The target was the twitching motility protein PilT from Rothia, or possibly one domain of it, and the binder was a nanobody of 120 residues.

Target sequence: MSLLDVFLVDTSVLVEAHRRYYAHDIVPSYWRWLHNEIAQQGRIMSIIPVYQELIAGKDELAQWVAERKEYFKSLTAESIGAFREVANWAQNKDQYKQTAKNEFLSVADSSLVAFAKAHDYTVVTLEQPAPESKNRILIPDACHAHGVKYCDPFEMMRALGGSI

Starting nanobody: EVQLVESGGGLVQPGGSLTLSCAASGSTSGLDSMAWYRQAPGKKRELVAEIFLGNLTAYMDSVKGRFTISRDNAKNSVYLQMNSLRAEDTAVYYCAAGLVFTVDLDLWHWGQGTLVTVSS

Predicted structure:
Amino acid sequence: MSLLDVFLVDTSVLVEAHRRYYAHDIVPSYWRWLHNEIAQQGRIMSIIPVYQELIAGKDELAQWVAERKEYFKSLTAESIGAFREVANWAQNKDQYKQTAKNEFLSVADSSLVAFAKAHDYTVVTLEQPAPESKNRILIPDACHAHGVKYCDPFEMMRALGGSI
Amino acid sequence: EVQLVESGGGLVQPGGSLTLSCAASGSTSGLDSMAWYRQAPGKKRELVAEIFLGNLTAYMDSVKGRFTISRDNAKNSVYLQMNSLRAEDTAVYYCAAGLVFTVDLDLWHWGQGTLVTVSS
């Protein structure tokens, strides 16, 4: 993982941090670090589809992201090209049930993989590879199929030299 | 068979606004993406904006913040709201529809185009 990597965080990373690990009222330093030192330097970002999923929650996390919409990038013409490749792969992958393909394409996950592919960014996820899964297309497996780098939140924090 | 009919093109002054419409008819019940492309004389056709998989949108950089793509599913139509128009927006605008996973855009359905001219 290069010291100049750009990290794209998925919905689950922010949701699980908020709900389980770094609740805003218990570990406010995590959310300050995410905002003030790294995200403003352009090394951590996400995309509008993730923003839309988070806003729908209508909770403290939704309020936090609503004030920081600029860190959620709009999809680009380049990312649409990558999205067609990811979507084509998913539709032709006989391993997966059609419901798994439909779900993957309906949520932010597919857009994250495509955006990272188009821009050579690293996807940050809590999901684990499941190379024989039939019921879900998981981010690590889609990343592997497309040569997209991924890591967990702790690997991201180590790469950025972060400490809470 | 899918048929796409664009409308709303015309002559407009710089800084002006225009709304393009694309009405889709025929066997549209499997299509998940609609897009606007444009082609100026002597230039390659380029993606302007796309709306896909319901409400996901993407824009070319030069129109971001000025153009908005939207969809009316009841009318089977897609729209392009163009604000703050510039001379370089002058082009024939084409509506296209297909499946987002179809990489070969020649397999998409295309309208006949509508001319937008931005001139003083």

The site centered on a target helix bearing the hydrophobic Ile80 and Phe83, the positively charged Arg84 and, farther along, Ala87, Asn88 and Gln91. Leu75 and Thr76 lay in the loop leading into this helix. Residues are numbered sequentially along each chain, without an antibody numbering scheme. Every structure and effect described here was computed, and none was measured. Each variant was made from, and compared with, the best design up to that point, called the baseline.

## Variant 1: F52A

Against the starting design, F52A was predicted to make a far poorer binder. In CDR2, Phe52 had rested against the target's Leu75, Ile80 and Phe83, whereas the alanine variant could not be placed reliably on the target. The starting design probably depended on the ring to cover that hydrophobic patch, and Phe52 was retained.

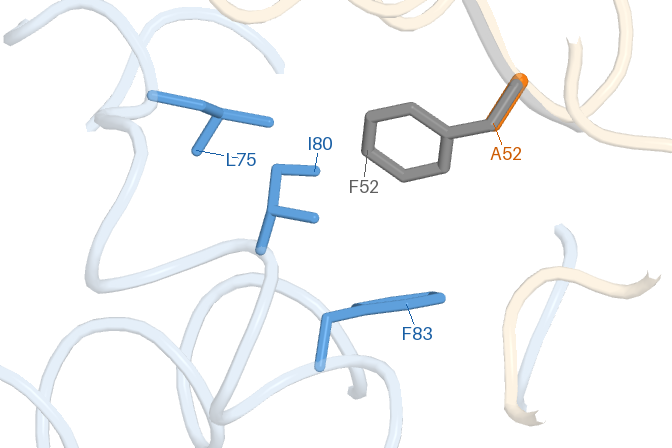
F52A is overlaid on the earlier pose, with the old side chain in gray, the new one in orange and target Leu75, Ile80 and Phe83 in blue. Throughout, dashed lines are the polar contacts of just the one model drawn; the discussion ignores those that don't recur across predictions.

## Variant 2: T102E

The nanobody carrying T102E outperformed the baseline in predicted binding and replaced it. This CDR3 position only grazed target Arg84, whether it held threonine or glutamate. A negative charge near the arginine may have offered some longer-range attraction, but no new contact accounted for the gain.

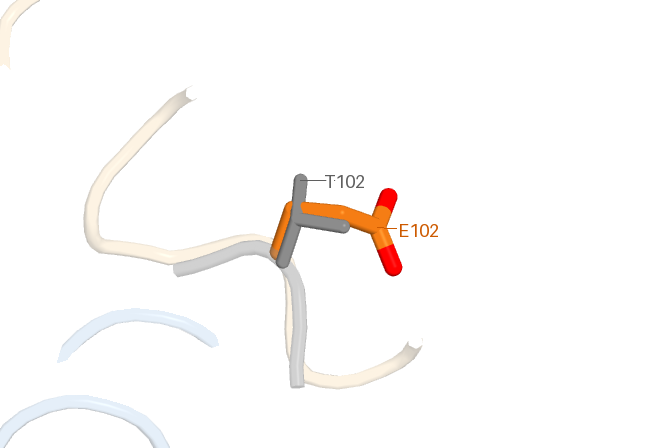
T102E is shown with no target residue near enough to be drawn.

## Variant 3: T57I and F101Y

The modeled complex suggested that T57I and F101Y together tightened binding, and both were carried forward. Position 57 in CDR2 stayed in marginal contact with target Leu75. In CDR3, Tyr101 lay against target Ala87 and Gln91 and made a backbone hydrogen bond to Asn88, just as phenylalanine had. Elsewhere, the binder's Leu105 came to rest on target Arg84. Neither mutation was tested alone, so the credit belonged to the pair.

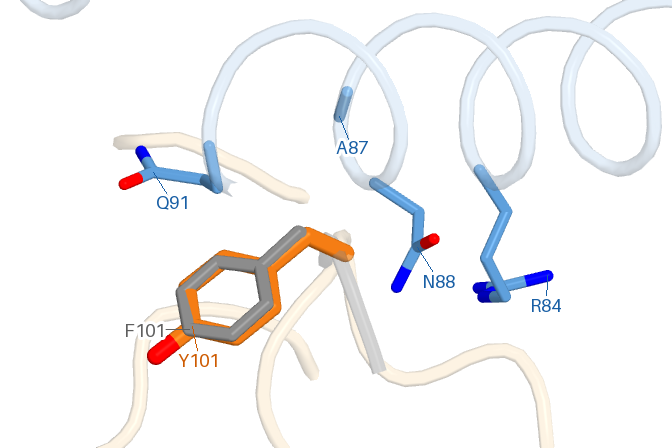
F101Y is shown with target Arg84, Ala87, Asn88 and Gln91.

## Variant 4: E50R

In the presence of E50R, predicted binding was greatly diminished, and the mutation was dropped. Glu50 in CDR2 had formed a salt bridge with target Arg84 while leaning on Ile80. With arginine there, no dependable binding orientation emerged. The likely cause was the reversal of charge, which would turn an attraction to Arg84 into a repulsion.

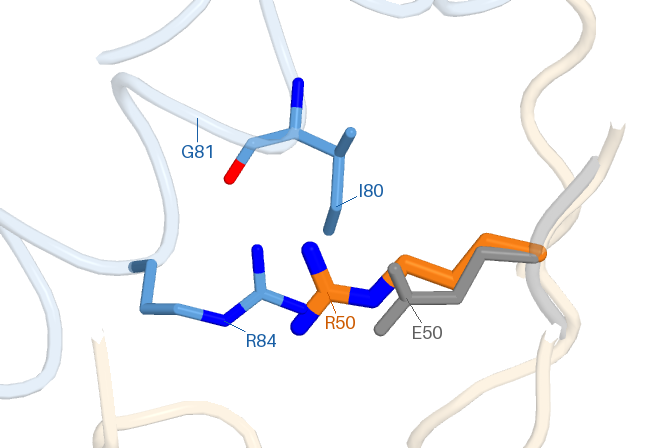
E50R is overlaid on the earlier pose beside target Ile80, Gly81 and Arg84.

## Variant 5: F52K

In the calculations, F52K appeared to compromise binding severely, so the baseline stood. Once the ring that met target Leu75, Ile80 and Phe83 was replaced, the nanobody's placement became uncertain. Lysine presumably suited this patch poorly, since burying a charge among nonpolar groups is costly and target Arg84 carried the same charge nearby.

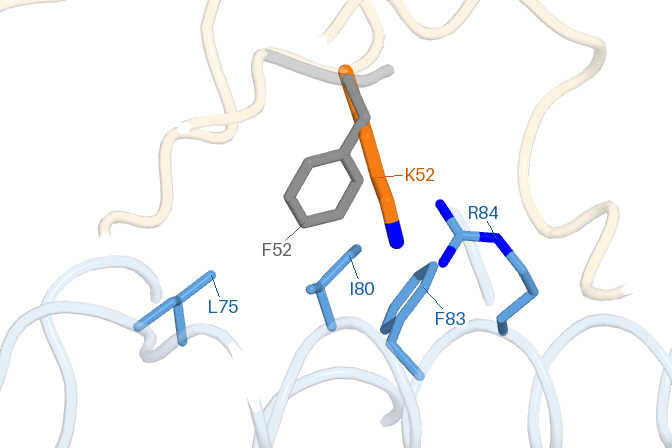
F52K is overlaid on the earlier pose beside target Leu75, Ile80, Phe83 and Arg84.

## Variant 6: L53I

As far as predicted binding went, L53I was detrimental and was not kept. Leu53 in CDR2 had packed against target Phe83. Isoleucine preserved that contact and also reached the target's Leu105, so lost contacts did not explain the result. Its branch lies closer to the backbone than that of leucine and may have fitted the loop less comfortably.

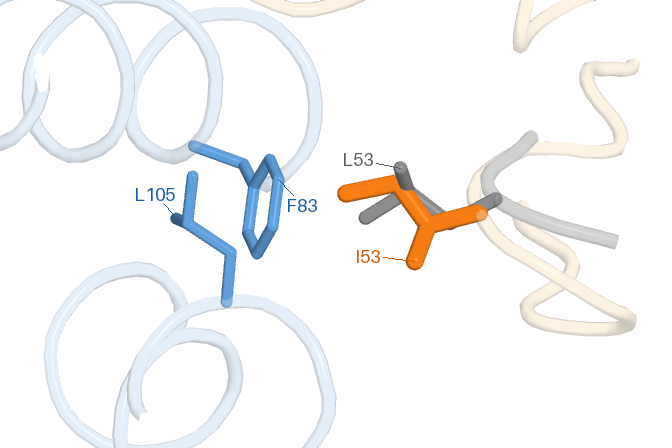
L53I is shown with target Phe83 and Leu105.

## Variant 7: F52M

Against the baseline, F52M was predicted to leave the nanobody a poorer binder, and it was set aside. Methionine still met target Ile80 and Phe83 but no longer reached Leu75. Although binder Leu56 picked up contacts with Leu75 and Phe83, binder Tyr59 lost its backbone hydrogen bond to Leu75, and the binder's Glu50 and Leu105 drew away from target Ile80 and Arg84, respectively. Even a hydrophobic replacement thus seemed able to unsettle its neighbors.

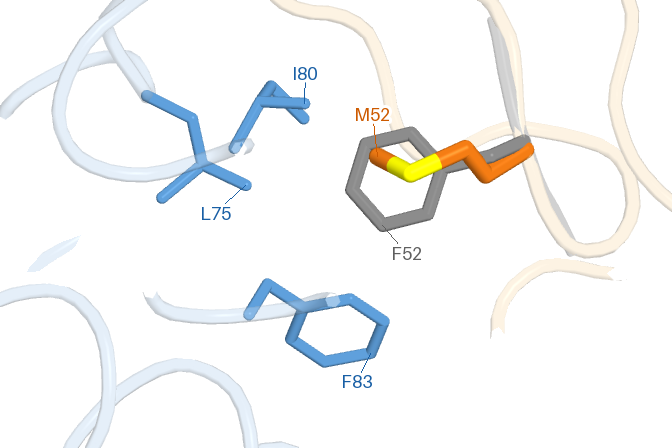
F52M is shown with target Leu75, Ile80 and Phe83.

## Variant 8: L56S

The nanobody carrying L56S underperformed the baseline in modeled binding, so leucine stayed. Leu56 in CDR2 had sat against target Pro49, whereas serine merely brushed Leu75. Contacts between binder Ala58 and target Thr76, and between binder Leu105 and target Arg84, also disappeared. A short polar side chain was probably unable to cover this nonpolar part of the site.

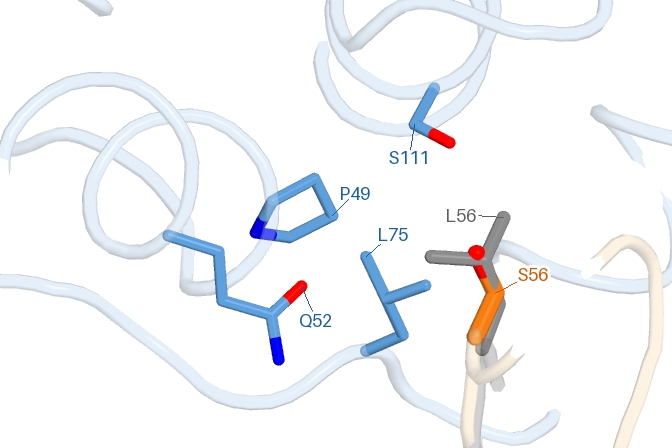
L56S is shown with target Pro49, Gln52, Leu75 and Ser111.

## Variant 9: Y59H and Y101A

The modeled complex suggested that Y59H with Y101A left binding about the same, and neither was adopted. Tyr59 in CDR2 had formed backbone-to-backbone hydrogen bonds with target Leu75 and Ala77, and histidine kept the bond to Leu75. Binder Ala101 gave up target Gln91 but still touched Ala87 and bonded through its backbone to Asn88. Main-chain bonds require no particular side chain, which may explain why the pair was tolerated.

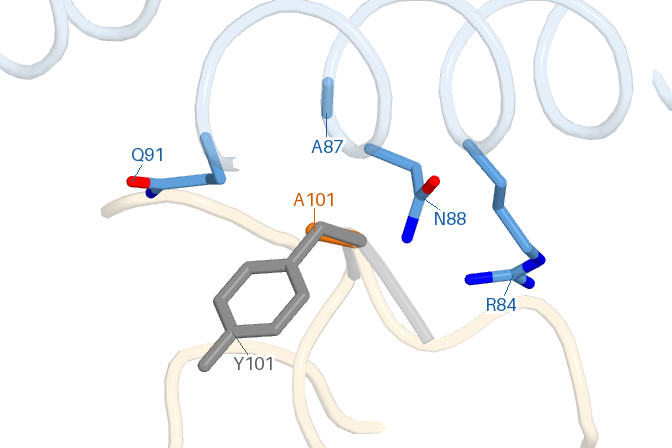
Y101A is shown with target Arg84, Ala87, Asn88 and Gln91.

## Variant 10: L105Y

With L105Y in the binder's CDR3, predicted binding appeared unaffected, and the baseline was unchanged. Tyrosine lay against target Arg84, as leucine had, and added a hydrogen bond to it. Meanwhile, binder Tyr59 lost its backbone bond to target Leu75. The gain and the loss may have offset each other.

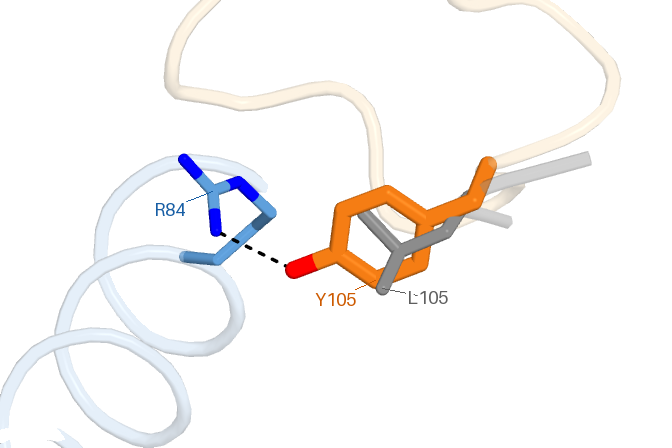
The binder's L105Y is shown with target Arg84.

## Variant 11: Y59L and V100F

In the calculations, the combination of Y59L and V100F appeared neutral and was not retained. Val100 in CDR3 had touched target Phe83, and the larger phenylalanine spread onto Ile80, Arg84 and Ala87 as well, keeping the backbone bond to Arg84. However, binder Leu59 held only the backbone bond to target Ala77, and the binder's Glu50, Phe52 and Leu53 lost their packing against Ile80, Leu75 and Phe83, respectively. Contact gained by CDR3 seemed to be balanced by contact lost from CDR2.

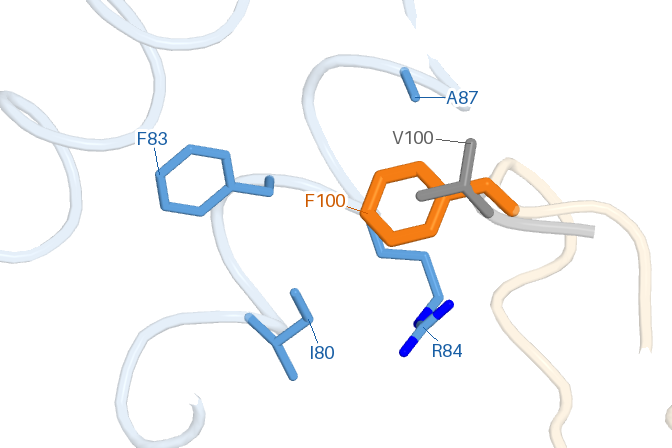
V100F is shown with target Ile80, Phe83, Arg84 and Ala87.

## Variant 12: A58M

For predicted binding, A58M was strongly detrimental and was rejected. Ala58 in CDR2 had nestled against target Leu75, Thr76 and Ile80. Methionine added Ala77, but binder Tyr59 lost its backbone bonds to Leu75 and Ala77, and framework Leu47 parted from Ala77. The longer side chain probably acted as a wedge between backbones that had been closely paired.

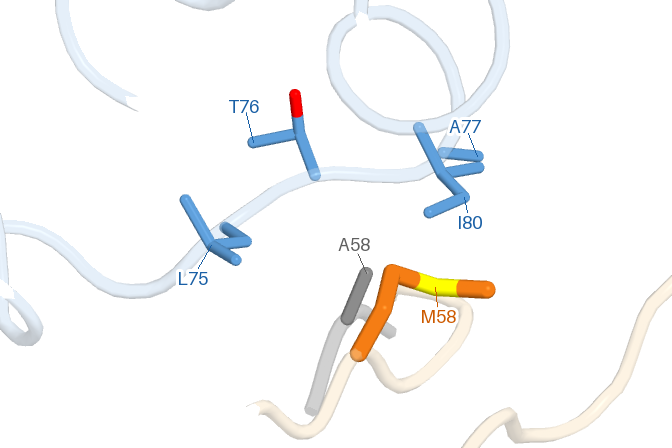
A58M is shown with target Leu75, Thr76, Ala77 and Ile80.

## Variant 13: I57M

Against the baseline, I57M was predicted to give an essentially unchanged binder, and isoleucine remained. Both side chains only skimmed target Leu75, consistent with a peripheral position. Binder Ala58 lost touch with target Thr76, and binder Leu105 with target Arg84, at no evident cost.

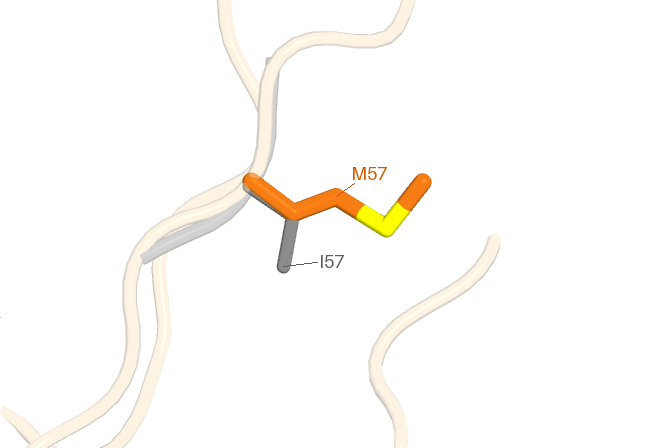
I57M is shown with no target residue near enough to be drawn.

## Variant 14: F52A

The nanobody carrying F52A, this time alongside T57I, F101Y and T102E, outperformed the baseline in predicted binding and took its place. Where Phe52 had covered target Leu75, Ile80 and Phe83, alanine scarcely reached Ile80. Binder Leu56 left target Pro49 and settled against Phe83, while binder Leu105 lost contact with Arg84.

The same mutation had been very damaging in the starting design. The intervening mutations may have steadied the complex enough for Leu56 to take over part of the ring's role, although the contacts did not establish why this should be an improvement. The effect of a mutation evidently depended on the sequence around it.

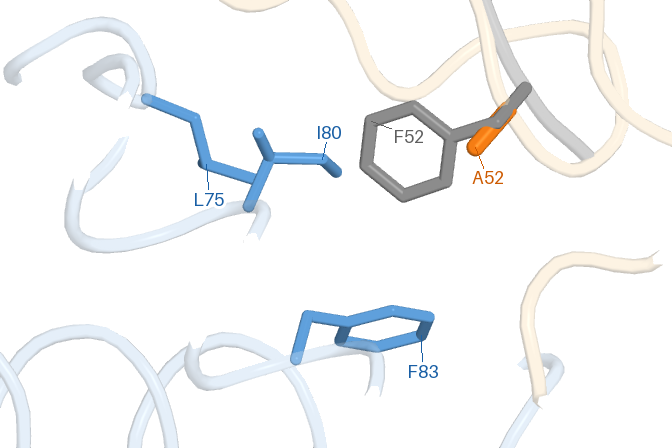
F52A is shown with target Leu75, Ile80 and Phe83.

## Variant 15: Y101N

The modeled complex suggested that Y101N made little difference to binding, and tyrosine was kept. Asparagine preserved the contacts with target Ala87 and Gln91 and the backbone bond to Asn88, while binder Leu105 returned to target Arg84. As the earlier variant containing Y101A had implied, this position did not seem to need an aromatic ring.

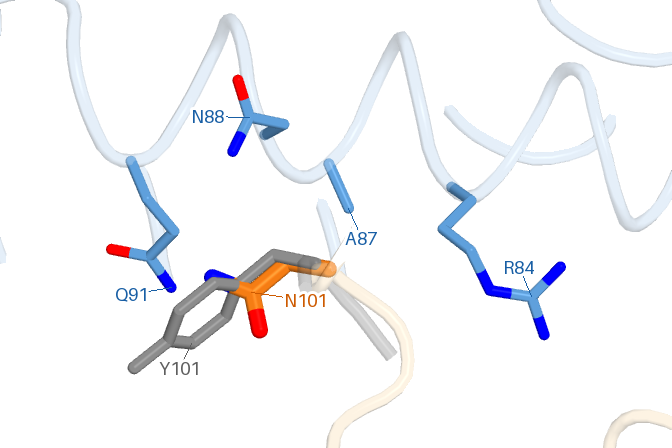
Y101N is shown with target Arg84, Ala87, Asn88 and Gln91.

## Variant 16: E50W

In the presence of E50W, computed binding fell sharply, and glutamate was retained. Tryptophan lay against target Ile80 and Arg84 but could not replace the salt bridge. Binder Tyr59 also lost its backbone bonds to target Leu75 and Ala77. New packing by the binder's Leu47 and Leu105 did not compensate, nor did separation of the like charges on binder Asp61 and target Glu78. Taken with E50R, this pointed to a need for negative charge, modest size or both.

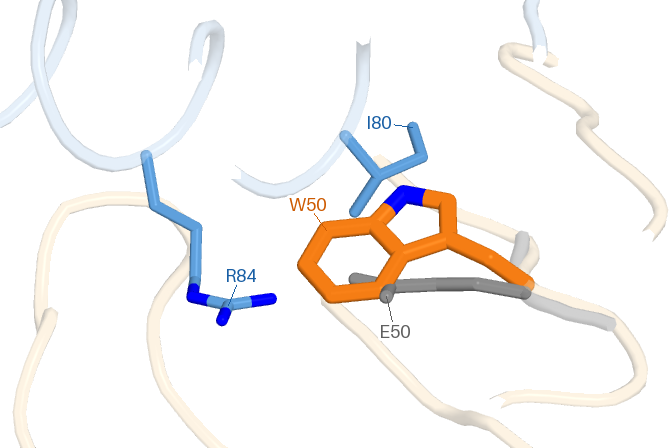
E50W is shown with target Ile80 and Arg84.

## Variant 17: A52L and L56Y

In the calculations, A52L with L56Y appeared to compromise binding severely, and both were discarded. Binder Leu52 pressed against target Ile80, which alanine had hardly touched. Binder Leu56 had met target Leu75 and Phe83, whereas tyrosine lay along Leu75, Thr76, Ala77 and Ile80, and the nanobody adopted a different pose. The added bulk may have been incompatible with the previous fit, but neither mutation could be blamed individually.

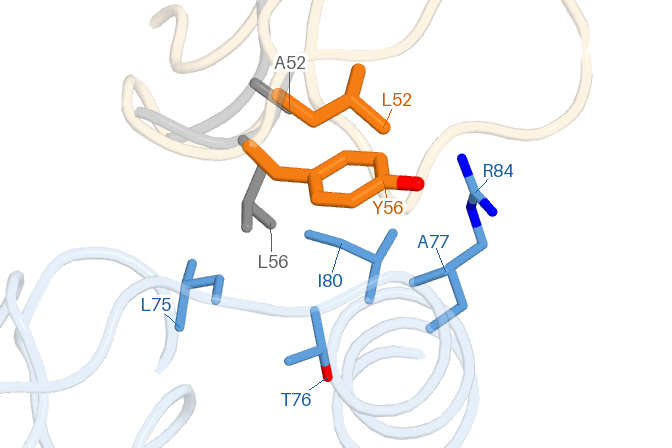
A52L and L56Y are shown with target Leu75, Thr76, Ala77, Ile80 and Arg84, with the old binder overlaid on the new pose.

## Variant 18: L53F and E102W

As far as predicted binding went, L53F with E102W was detrimental, and the baseline stood. Binder position 53 exchanged its contact with target Phe83 for one with the target's Leu105. Trp102, like glutamate before it, made only glancing contact with target Arg84. The cost could have come from leaving Phe83, from removing the negative charge, or from both.

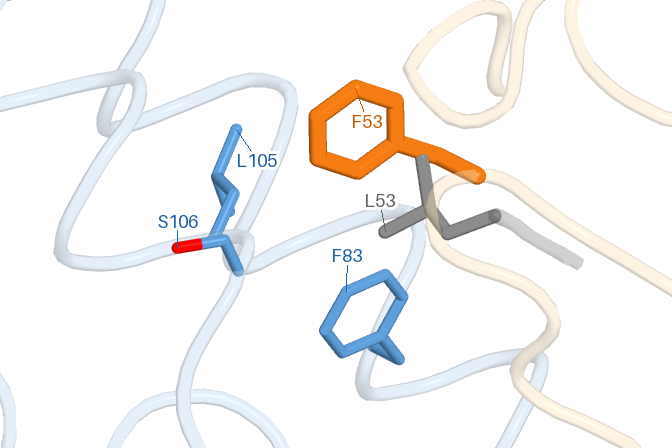
L53F is shown with target Phe83, Leu105 and Ser106.

## The resulting design

The best design overall was variant 14, which carried F52A, T57I, F101Y and T102E. Its interface was modeled with confidence, and it was predicted to bind far better than the starting nanobody.

Final sequence: EVQLVESGGGLVQPGGSLTLSCAASGSTSGLDSMAWYRQAPGKKRELVAEIALGNLIAYMDSVKGRFTISRDNAKNSVYLQMNSLRAEDTAVYYCAAGLVYEVDLDLWHWGQGTLVTVSS

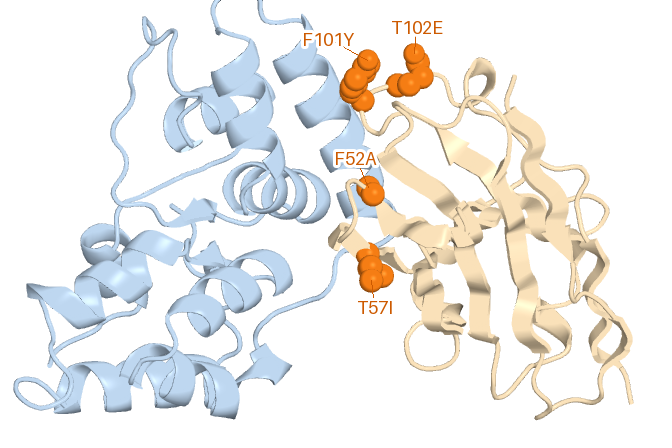
The whole final complex is shown with the target in pale blue, the binder in pale orange and the side chains that differ from the start as orange spheres.

## What the target wanted from a binder

The predictions favored hydrophobic cover over target Leu75, Ile80 and Phe83, together with an acidic partner for Arg84. On the binder, Glu50 supplied the salt bridge, Leu53 and Leu56 supplied nonpolar packing, and a small Ala58 appeared to let the backbone of residue 59 pair with the target's. In CDR3, Val100, Val103 and Trp108 lay along the target helix, and positions 100 and 101 made backbone hydrogen bonds to it. Glutamate was favored over threonine at binder position 102, while positions 57, 59, 100, 101 and 105 tolerated other side chains, in some cases tested only in pairs.

Binder position 52 depended on context: phenylalanine was strongly preferred to alanine at the start, but alanine was preferred once the other retained mutations were present. The predictions argued against lysine or methionine there, arginine or tryptophan at 50, isoleucine at 53, serine at 56, and added bulk at 58 or at 52 and 56 together. Overall, they favored preserving the salt bridge and the close approach of the backbones over enlarging side chains to reach more of the target.